Researcher: The target is a ubiquinol-cytochrome C chaperone family protein from Alphaproteobacteria, possibly just one domain of it: MRFTRVMNSGVADEPARTLYAQIVAQARRAEFYTACGVPDTLDGRFEMVALHAFLVLHRLKKLDAGALAQALFDTMFMDMDENLREIGVGDLSVGKRVKQMVSAFYGRVAAYETGLAGEAGALEAALARNLYGTVEAGPARLERMAAYLRREALALEAQDATAIASGTVSFGPPPGAGEDRKEMAS

The starting design is a 63-residue minibinder: MDLEEFKEWLDFLKDILNDALEDLKSYPSYADLSPKELEKKMYEFISDFSGITKEEFKEVMKR

Co-folded model of the target and the binder:
């Protein structure tokens, strides 16, 4: 797969792997697929990884950390290529599937970046289409997920730049984590 | 550098970028942008992490 002209020579490999592991760990939190209603399918799991990868890439762009950003992107799609092969997708089909996933990811980055810039309804529309494209999420779920995305973008902005450059990020709880919280006016 | 491999790489990028641009245009914020403005916006979103040079992007969009 040739998504970058320069193969990562290992300069940013360890930080990128560490960032990616944290992205995947957050994206796997059960609350996204229960309280948040994200379909628990291969596509829904991709969308959650893509969403969290976007958040980290968005922060790395502000740090002018292009080498790490490229390494993270490469790590993500190498992992997706490997996952497809492990579930039995043949060599001839893997390239096509990864191409489709990269195209989708470019679209997600553009849509989420636009939504975070404050365009009216853009973030909710992106989430409805990308995360909830096969279900009806309803306005409350869309608003909660949009608030989550904005909260995490702000939280990443506040995290130490040196720690992030070394591969360390922290994500807060998914919407609905600890479902024992009280509903306002049920 | 094999010229045929480079042409295949450009065709691969063209497919990816065309699909991504079509998707972006479907959002209200981008529905009325000219093709050239849409291409510029897409590159701004992906340049930092994609590994696609500005020269490669221009060449791909020419195809």
């Amino acid at each position: 797969m040739r998504f970058t002209r320069v193969m990562n020579s290992g300069v940013a490999d360890e930080p990128a792997r560490t960032l990616y592991a944290q992205i995947v760990a957050q994206a796997r939190r059960a609350e996204f697929y229960t309280a948040c209603g994200v379909p628990d399918t291969l596509d829904g799991r991709f969308e959650m990884v893509a969403l969290h990868a976007f958040l980290v890439l968005h922060r790395l762009k502000k740090l002018d950390a292009g080498a790490l950003a490229q390494a993270l992107f490469d790590t993500m799609f190498m992992d997706m290529d490997e996952n497809l092969r492990e579930i039995g997708v043949g060599d001839l089909s893997v390239g096509k599937r990864v191409k489709q996933m990269v195209s989708a990811f470019y679209g997600r980055v553009a849509a989420y970046e636009t939504g975070l810039a404050g365009e009216a309804g853009a973030l909710e529309a992106a989430l409805a289409r990308n995360l909830y494209g096969t279900v009806e999420a309803g306005p409350a779920r869309l608003e909660r997920m949009a608030a989550y995305l904005r909260r995490e973008a702000l939280a990443l902005e506040a995290q130490d730049a040196t720690a992030i450059a070394s591969g360390t990020v922290s994500f807060g709880p998914p919407p609905g984590a600890g479902e024992d919280r009280k509903e306002m006016a049920s | 550098m094999d010229l045929e491999e480079f042409k295949e790489w450009l065709d691969f990028l063209k497919d990816i970028l065309n699909d991504a641009l079509e998707d972006l245009k479907s959002y209200p914020s981008y529905a009325d942008l000219s093709p050239k403005e849409l291409e510029k916006k897409m590159y701004e979103f992906i340049s930092d992490f994609s590994g696609i040079t500005k020269e490669e992007f221009k060449e791909v969009m020419k195809r």

Where do they meet?

Modeller: Mostly along the target's helices. The binder's first helix runs past the target's Lys99, Ser103 and Tyr106, while its second helix and the following loop reach the target's Leu57, Lys61, Phe73 and Ala110. All the structures and binding outcomes we discuss are computed, and none is measured.

Researcher: What does F6Y+E22K do to the binder?

Modeller: Predicted binding is improved, and this mutant becomes the current lead. Neither position, both in the first helix, holds a steady target contact before or after, so the contacts leave the gain unexplained.

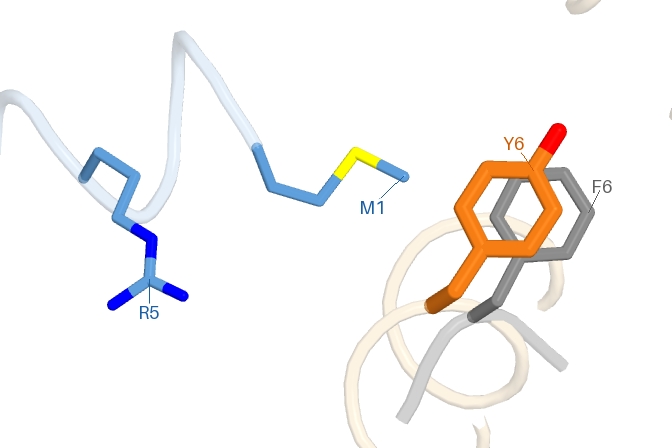
F6Y near the target's Met1 and Arg5, with the old side chain gray, the new one orange and target residues blue. Dashes in these pictures mark polar contacts in a single prediction; some don't hold up in repeat predictions, and the text doesn't count them.

Researcher: What about L24F+D48T?

Modeller: A large predicted loss. Binder position 24 only grazes the target's Ala110 with either side chain. In the binder's loop, Asp48 rests against the target's Lys61, whereas threonine merely brushes that region. The pose shifts, and the binder's Ile16 loses its contacts with the target's Lys99 and Ser103. Either mutation could be responsible.

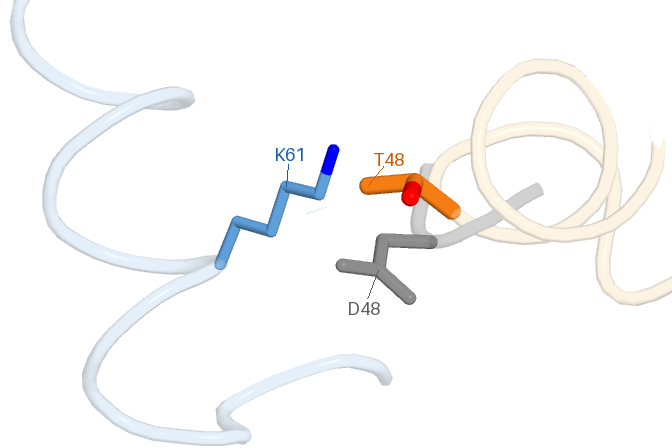
D48T beside the target's Lys61.

Researcher: And D48F+F49W?

Modeller: It scores far below the current lead. The binder's Phe49 nestles among the target's Leu57, Ala69, Phe73, Phe105, Tyr106 and Val109. Tryptophan keeps only Ala69, Phe73 and Val109, suggesting it is too bulky to sit as deeply. The new Phe48 spreads across the target from Leu60 to Ala69, but that wider footprint does not rescue the mutant.

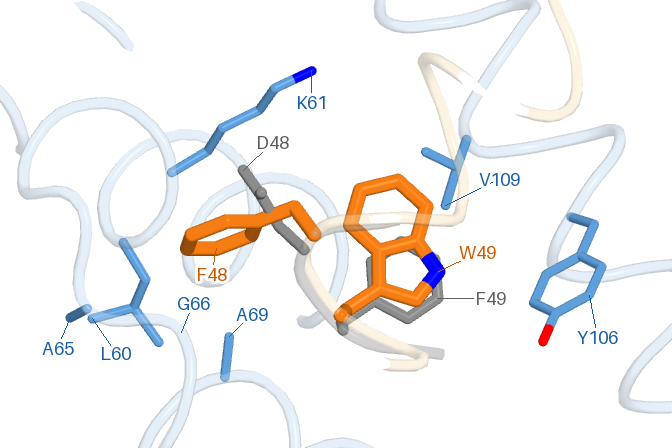
F49W and D48F with the target's Leu60, Lys61, Ala69, Tyr106 and Val109.

Researcher: How does F12E+F45L fare?

Modeller: Predicted binding is reduced. In the binder's first helix, Glu12 forms a salt bridge with the target's Lys99 but gives up phenylalanine's contact with the target's Phe3. In the second helix, Phe45 lies against the target's Ala110 and Glu113; leucine keeps Ala110 and trades Glu113 for Tyr106 and Val109. The smaller side chain may cover this surface less well.

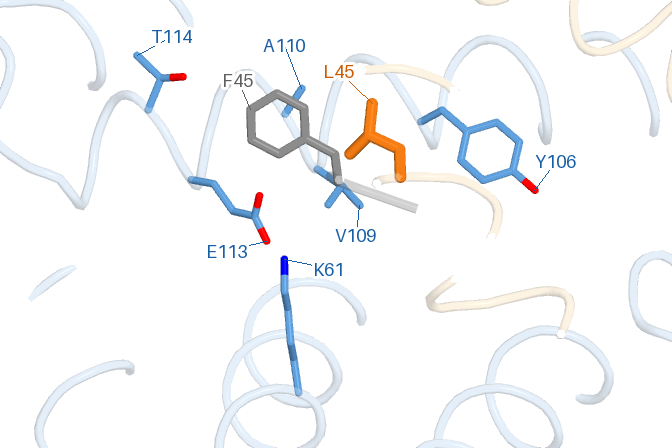
F45L among the target's Tyr106, Val109, Ala110 and Glu113.

Researcher: What happens with N18D+Y27N?

Modeller: A predicted gain, and both mutations are carried forward. Binder position 18 has no lasting target contact either way. The binder's loop residue Tyr27 touches the target's Ala111 and Arg129 and hydrogen-bonds to Asn130, while asparagine just skims Thr114 and Arg129. The binder's Asp23 and Ser26 also let go of Arg129. Lost contacts hardly explain a gain, but this edge of the site appears dispensable.

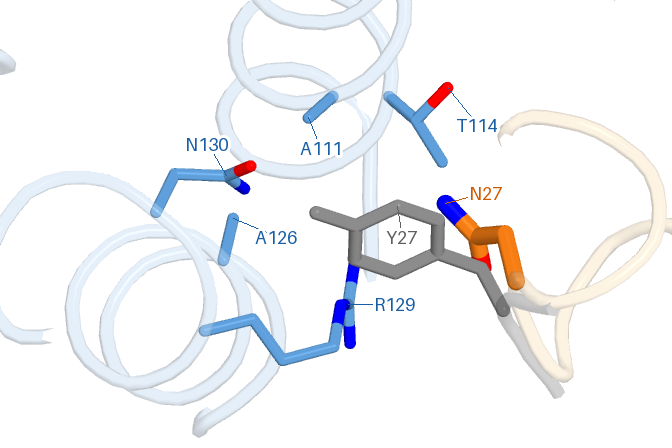
Y27N near the target's Ala111, Thr114, Arg129 and Asn130.

Researcher: And E39Q+K58E?

Modeller: Predicted binding is essentially unchanged, so the current lead stays. These positions, in the binder's second and third helices, make no steady target contact before or after, which may be why altering their charges matters little.

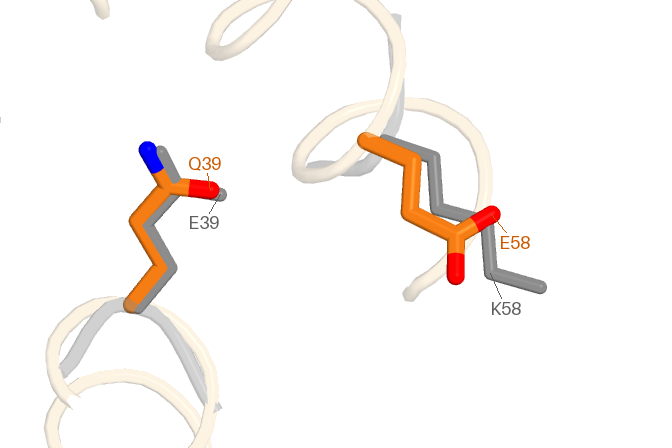
E39Q and K58E, with no target residue close enough to draw.

Researcher: What comes of F12Q+I46K?

Modeller: A large predicted loss, with no reliable placement of the binder. In the current lead, Phe12 touches the target's Met1, Phe3 and Lys99, and Ile46, in the second helix, leans on the target's Tyr106. Both become polar, and burying a lysine's charge there could be costly.

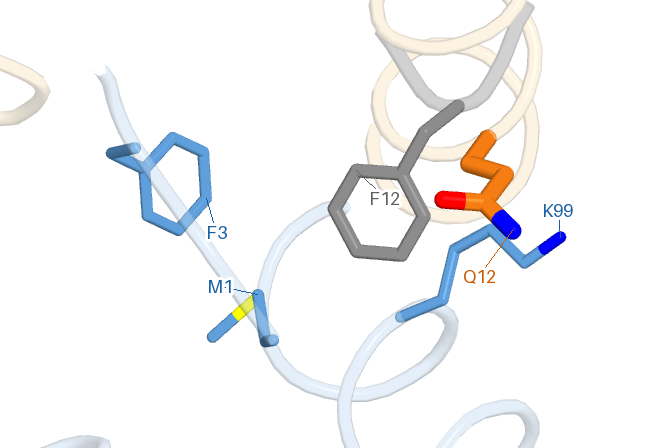
F12Q laid onto the earlier pose, with the target's Met1, Phe3 and Lys99.

Researcher: How about F49Y+T53H?

Modeller: This scores far below the current lead, and the pose is uncertain. The binder's loop residue Thr53 has no steady target contact, so suspicion falls on position 49. Tyrosine adds just a hydroxyl, but a largely hydrophobic pocket may offer it neither room nor a hydrogen-bond partner.

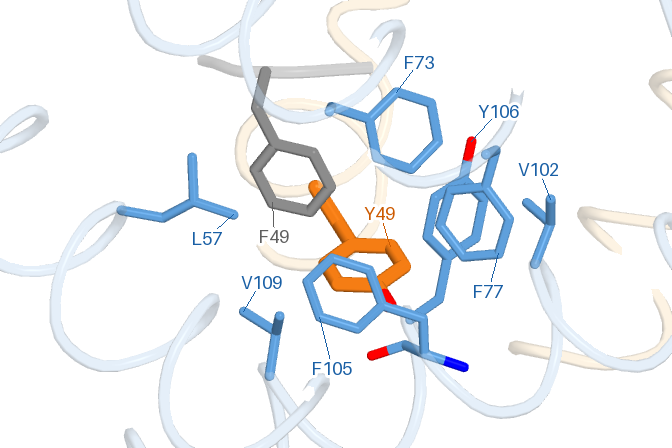
F49Y laid onto the earlier pose, with the target's Leu57, Phe73, Phe105 and Tyr106.

Researcher: And I16L+F49E?

Modeller: Predicted binding is sharply reduced, and no convincing pose emerges. The binder's Ile16 fits against the target's Phe3, Lys99, Val102, Ser103 and Tyr106. Leucine keeps its hydrophobic character with a different shape. Glutamate at 49 is the harsher change, since it would put a charge in the pocket that holds the ring.

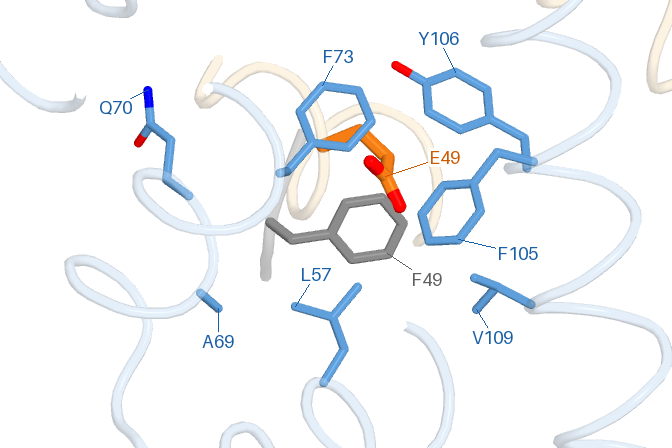
F49E laid onto the earlier pose, with the target's Leu57, Ala69, Phe73 and Val109.

Researcher: What does D15M+F45K give?

Modeller: A large predicted loss, without a dependable pose. Methionine cannot make the salt bridge from the binder's Asp15, in the first helix, to the target's Lys99. Lysine also replaces the ring lying against the target's Ala110 and Glu113. Either loss could matter.

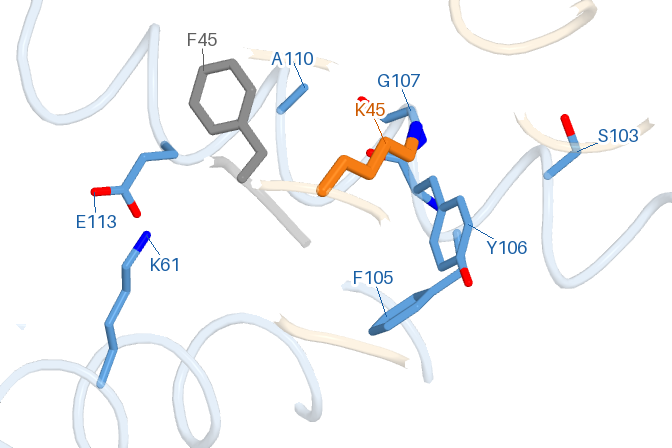
F45K laid onto the earlier pose, with the target's Tyr106, Ala110 and Glu113.

Researcher: What about D15E+D48G?

Modeller: It falls far below the current lead, with the binding pose unresolved. Glutamate keeps the charge facing the target's Lys99, though with a longer reach. Glycine removes the side chain resting on the target's Lys61 and may loosen the loop just before the binder's Phe49. That seems the likelier cause, but it is not isolated.

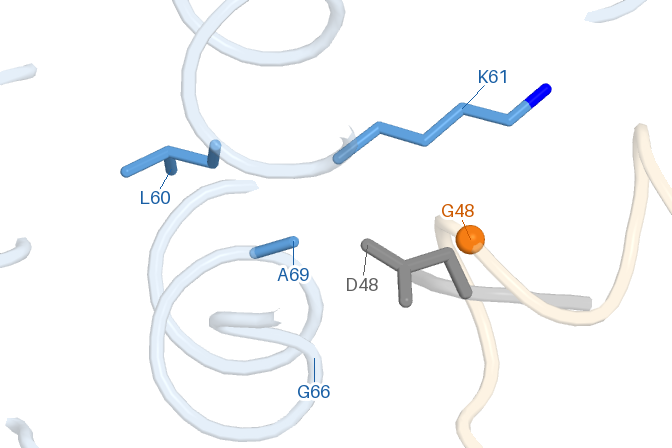
D48G near the target's Leu60, Lys61, Gly66 and Ala69.

Researcher: And L13Q+S29A?

Modeller: Predicted binding is improved, making this the current lead. In the binder's first helix, Leu13 packs against the target's Phe3, whereas glutamine hydrogen-bonds to that residue's backbone. The binder's Gly51 also gains a backbone hydrogen bond to the target's Arg5. Loop position 29 only grazes the target's Thr114 in both forms. Securing the target's N-terminal loop may explain the gain, though S29A could contribute.

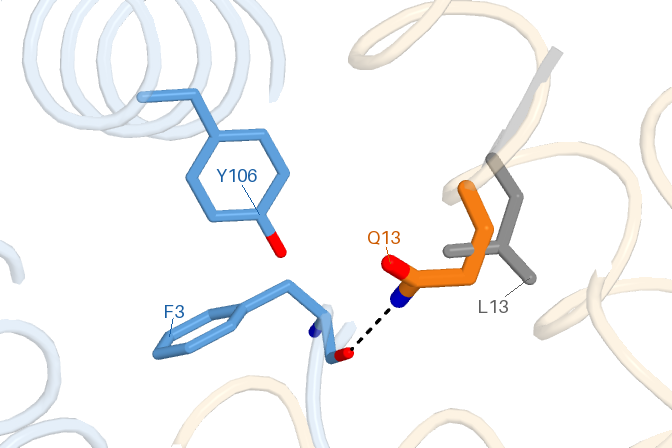
L13Q with the target's Phe3 and Tyr106.

Researcher: How does I16T+F49E do?

Modeller: A large predicted loss, with no trustworthy pose. Threonine offers less hydrophobic surface than the binder's Ile16 to the target's Val102 and Tyr106. Both mutants containing F49E fare badly, consistent with a pocket that rejects charge, although both also alter position 16.

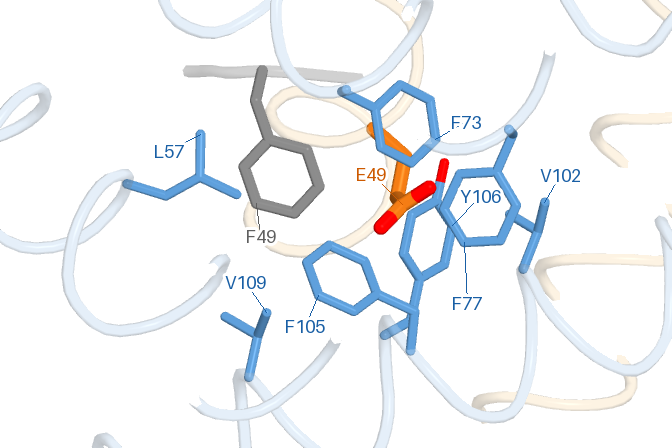
F49E laid onto the earlier pose, with the target's Phe73, Val102, Phe105 and Tyr106.

Researcher: What about L17N+E56H?

Modeller: Predicted binding is greatly reduced, and the binder has no clear placement. Its Leu17, in the first helix, contacts the target's Tyr106, and its Glu56, in the third, forms a salt bridge with the target's Arg5. Making one polar and removing the other's negative charge could undermine both contacts.

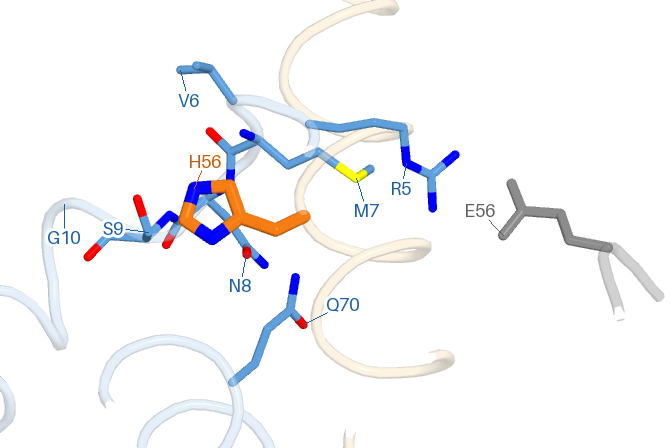
E56H laid onto the earlier pose, with the target's Arg5 and Gln70.

Researcher: And F12H+A20L?

Modeller: It scores far below the current lead. The binder's His12 still touches the target's Phe3 and Lys99, exchanging Arg2 for Met1. Farther along the first helix, Leu20 keeps alanine's contact with the target's Tyr106 but loses the backbone hydrogen bond to Ser103. The bulkier side chain may hold the helices apart.

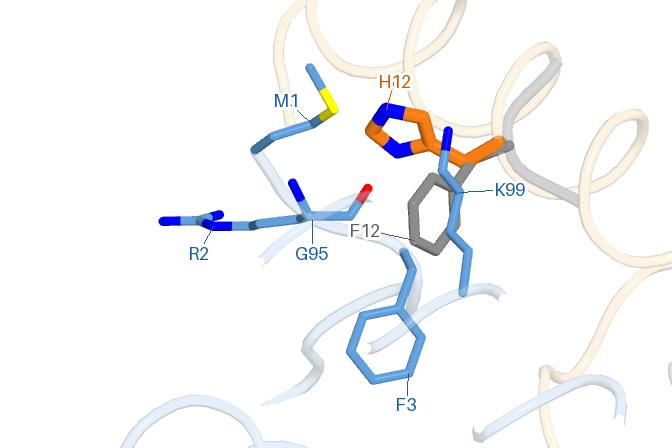
F12H with the target's Met1, Arg2, Phe3 and Lys99.

Researcher: What does F12G+D48E do?

Modeller: Predicted binding is about the same, and the current lead stays. The binder's Gly12 scarcely reaches the target's Lys99 and loses Arg2 and Phe3. Glu48 keeps the contact with the target's Lys61 and adds Gly66, while remaining near the like-charged Asp64. Unless the mutations offset each other, the ring at 12 is dispensable, which points toward F45L, I46K and A20L in those earlier losses.

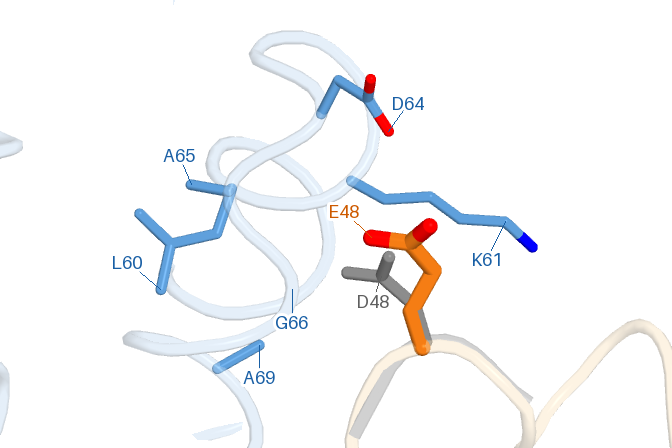
D48E beside the target's Lys61, Asp64 and Gly66.

Researcher: Which design comes out best overall?

Modeller: The one carrying F6Y+L13Q+N18D+E22K+Y27N+S29A. It scores far above the start, with a confidently predicted interface: MDLEEYKEWLDFQKDILDDALKDLKSNPAYADLSPKELEKKMYEFISDFSGITKEEFKEVMKR

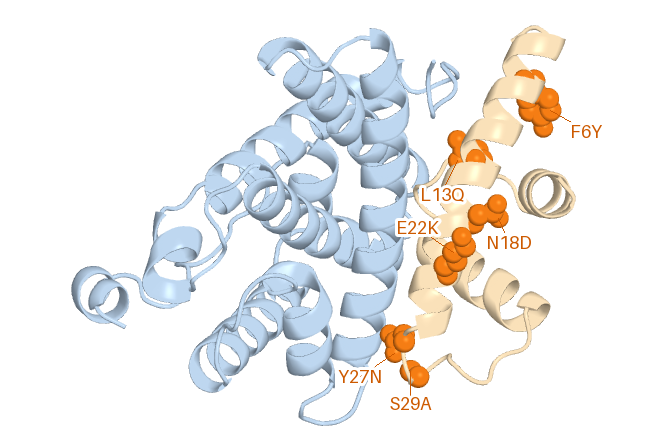
The final complex, with the target pale blue, the binder pale orange and side chains that differ from the start as orange spheres.

Researcher: So what does this target want from a binder?

Modeller: Since the mutations come in pairs, individual preferences are inferences. The predictions favor phenylalanine at binder position 49, filling the pocket around the target's Phe73 and Phe105. They favor hydrophobic Ile16, Leu17 and Ile46 around the target's Tyr106, a small Ala20 beside Ser103, and Phe45 over Ala110.

Around that core, they favor acidic binder residues at 15, 48 and 56, facing the target's Lys99, Lys61 and Arg5, and a glutamine at 13 that can reach the target's backbone. The ring at binder position 12 and contacts with the target's Arg129 look optional. The changes to avoid are extra bulk at 20, a larger or more polar residue at 49, charge in the hydrophobic core, and losing the acid at 48.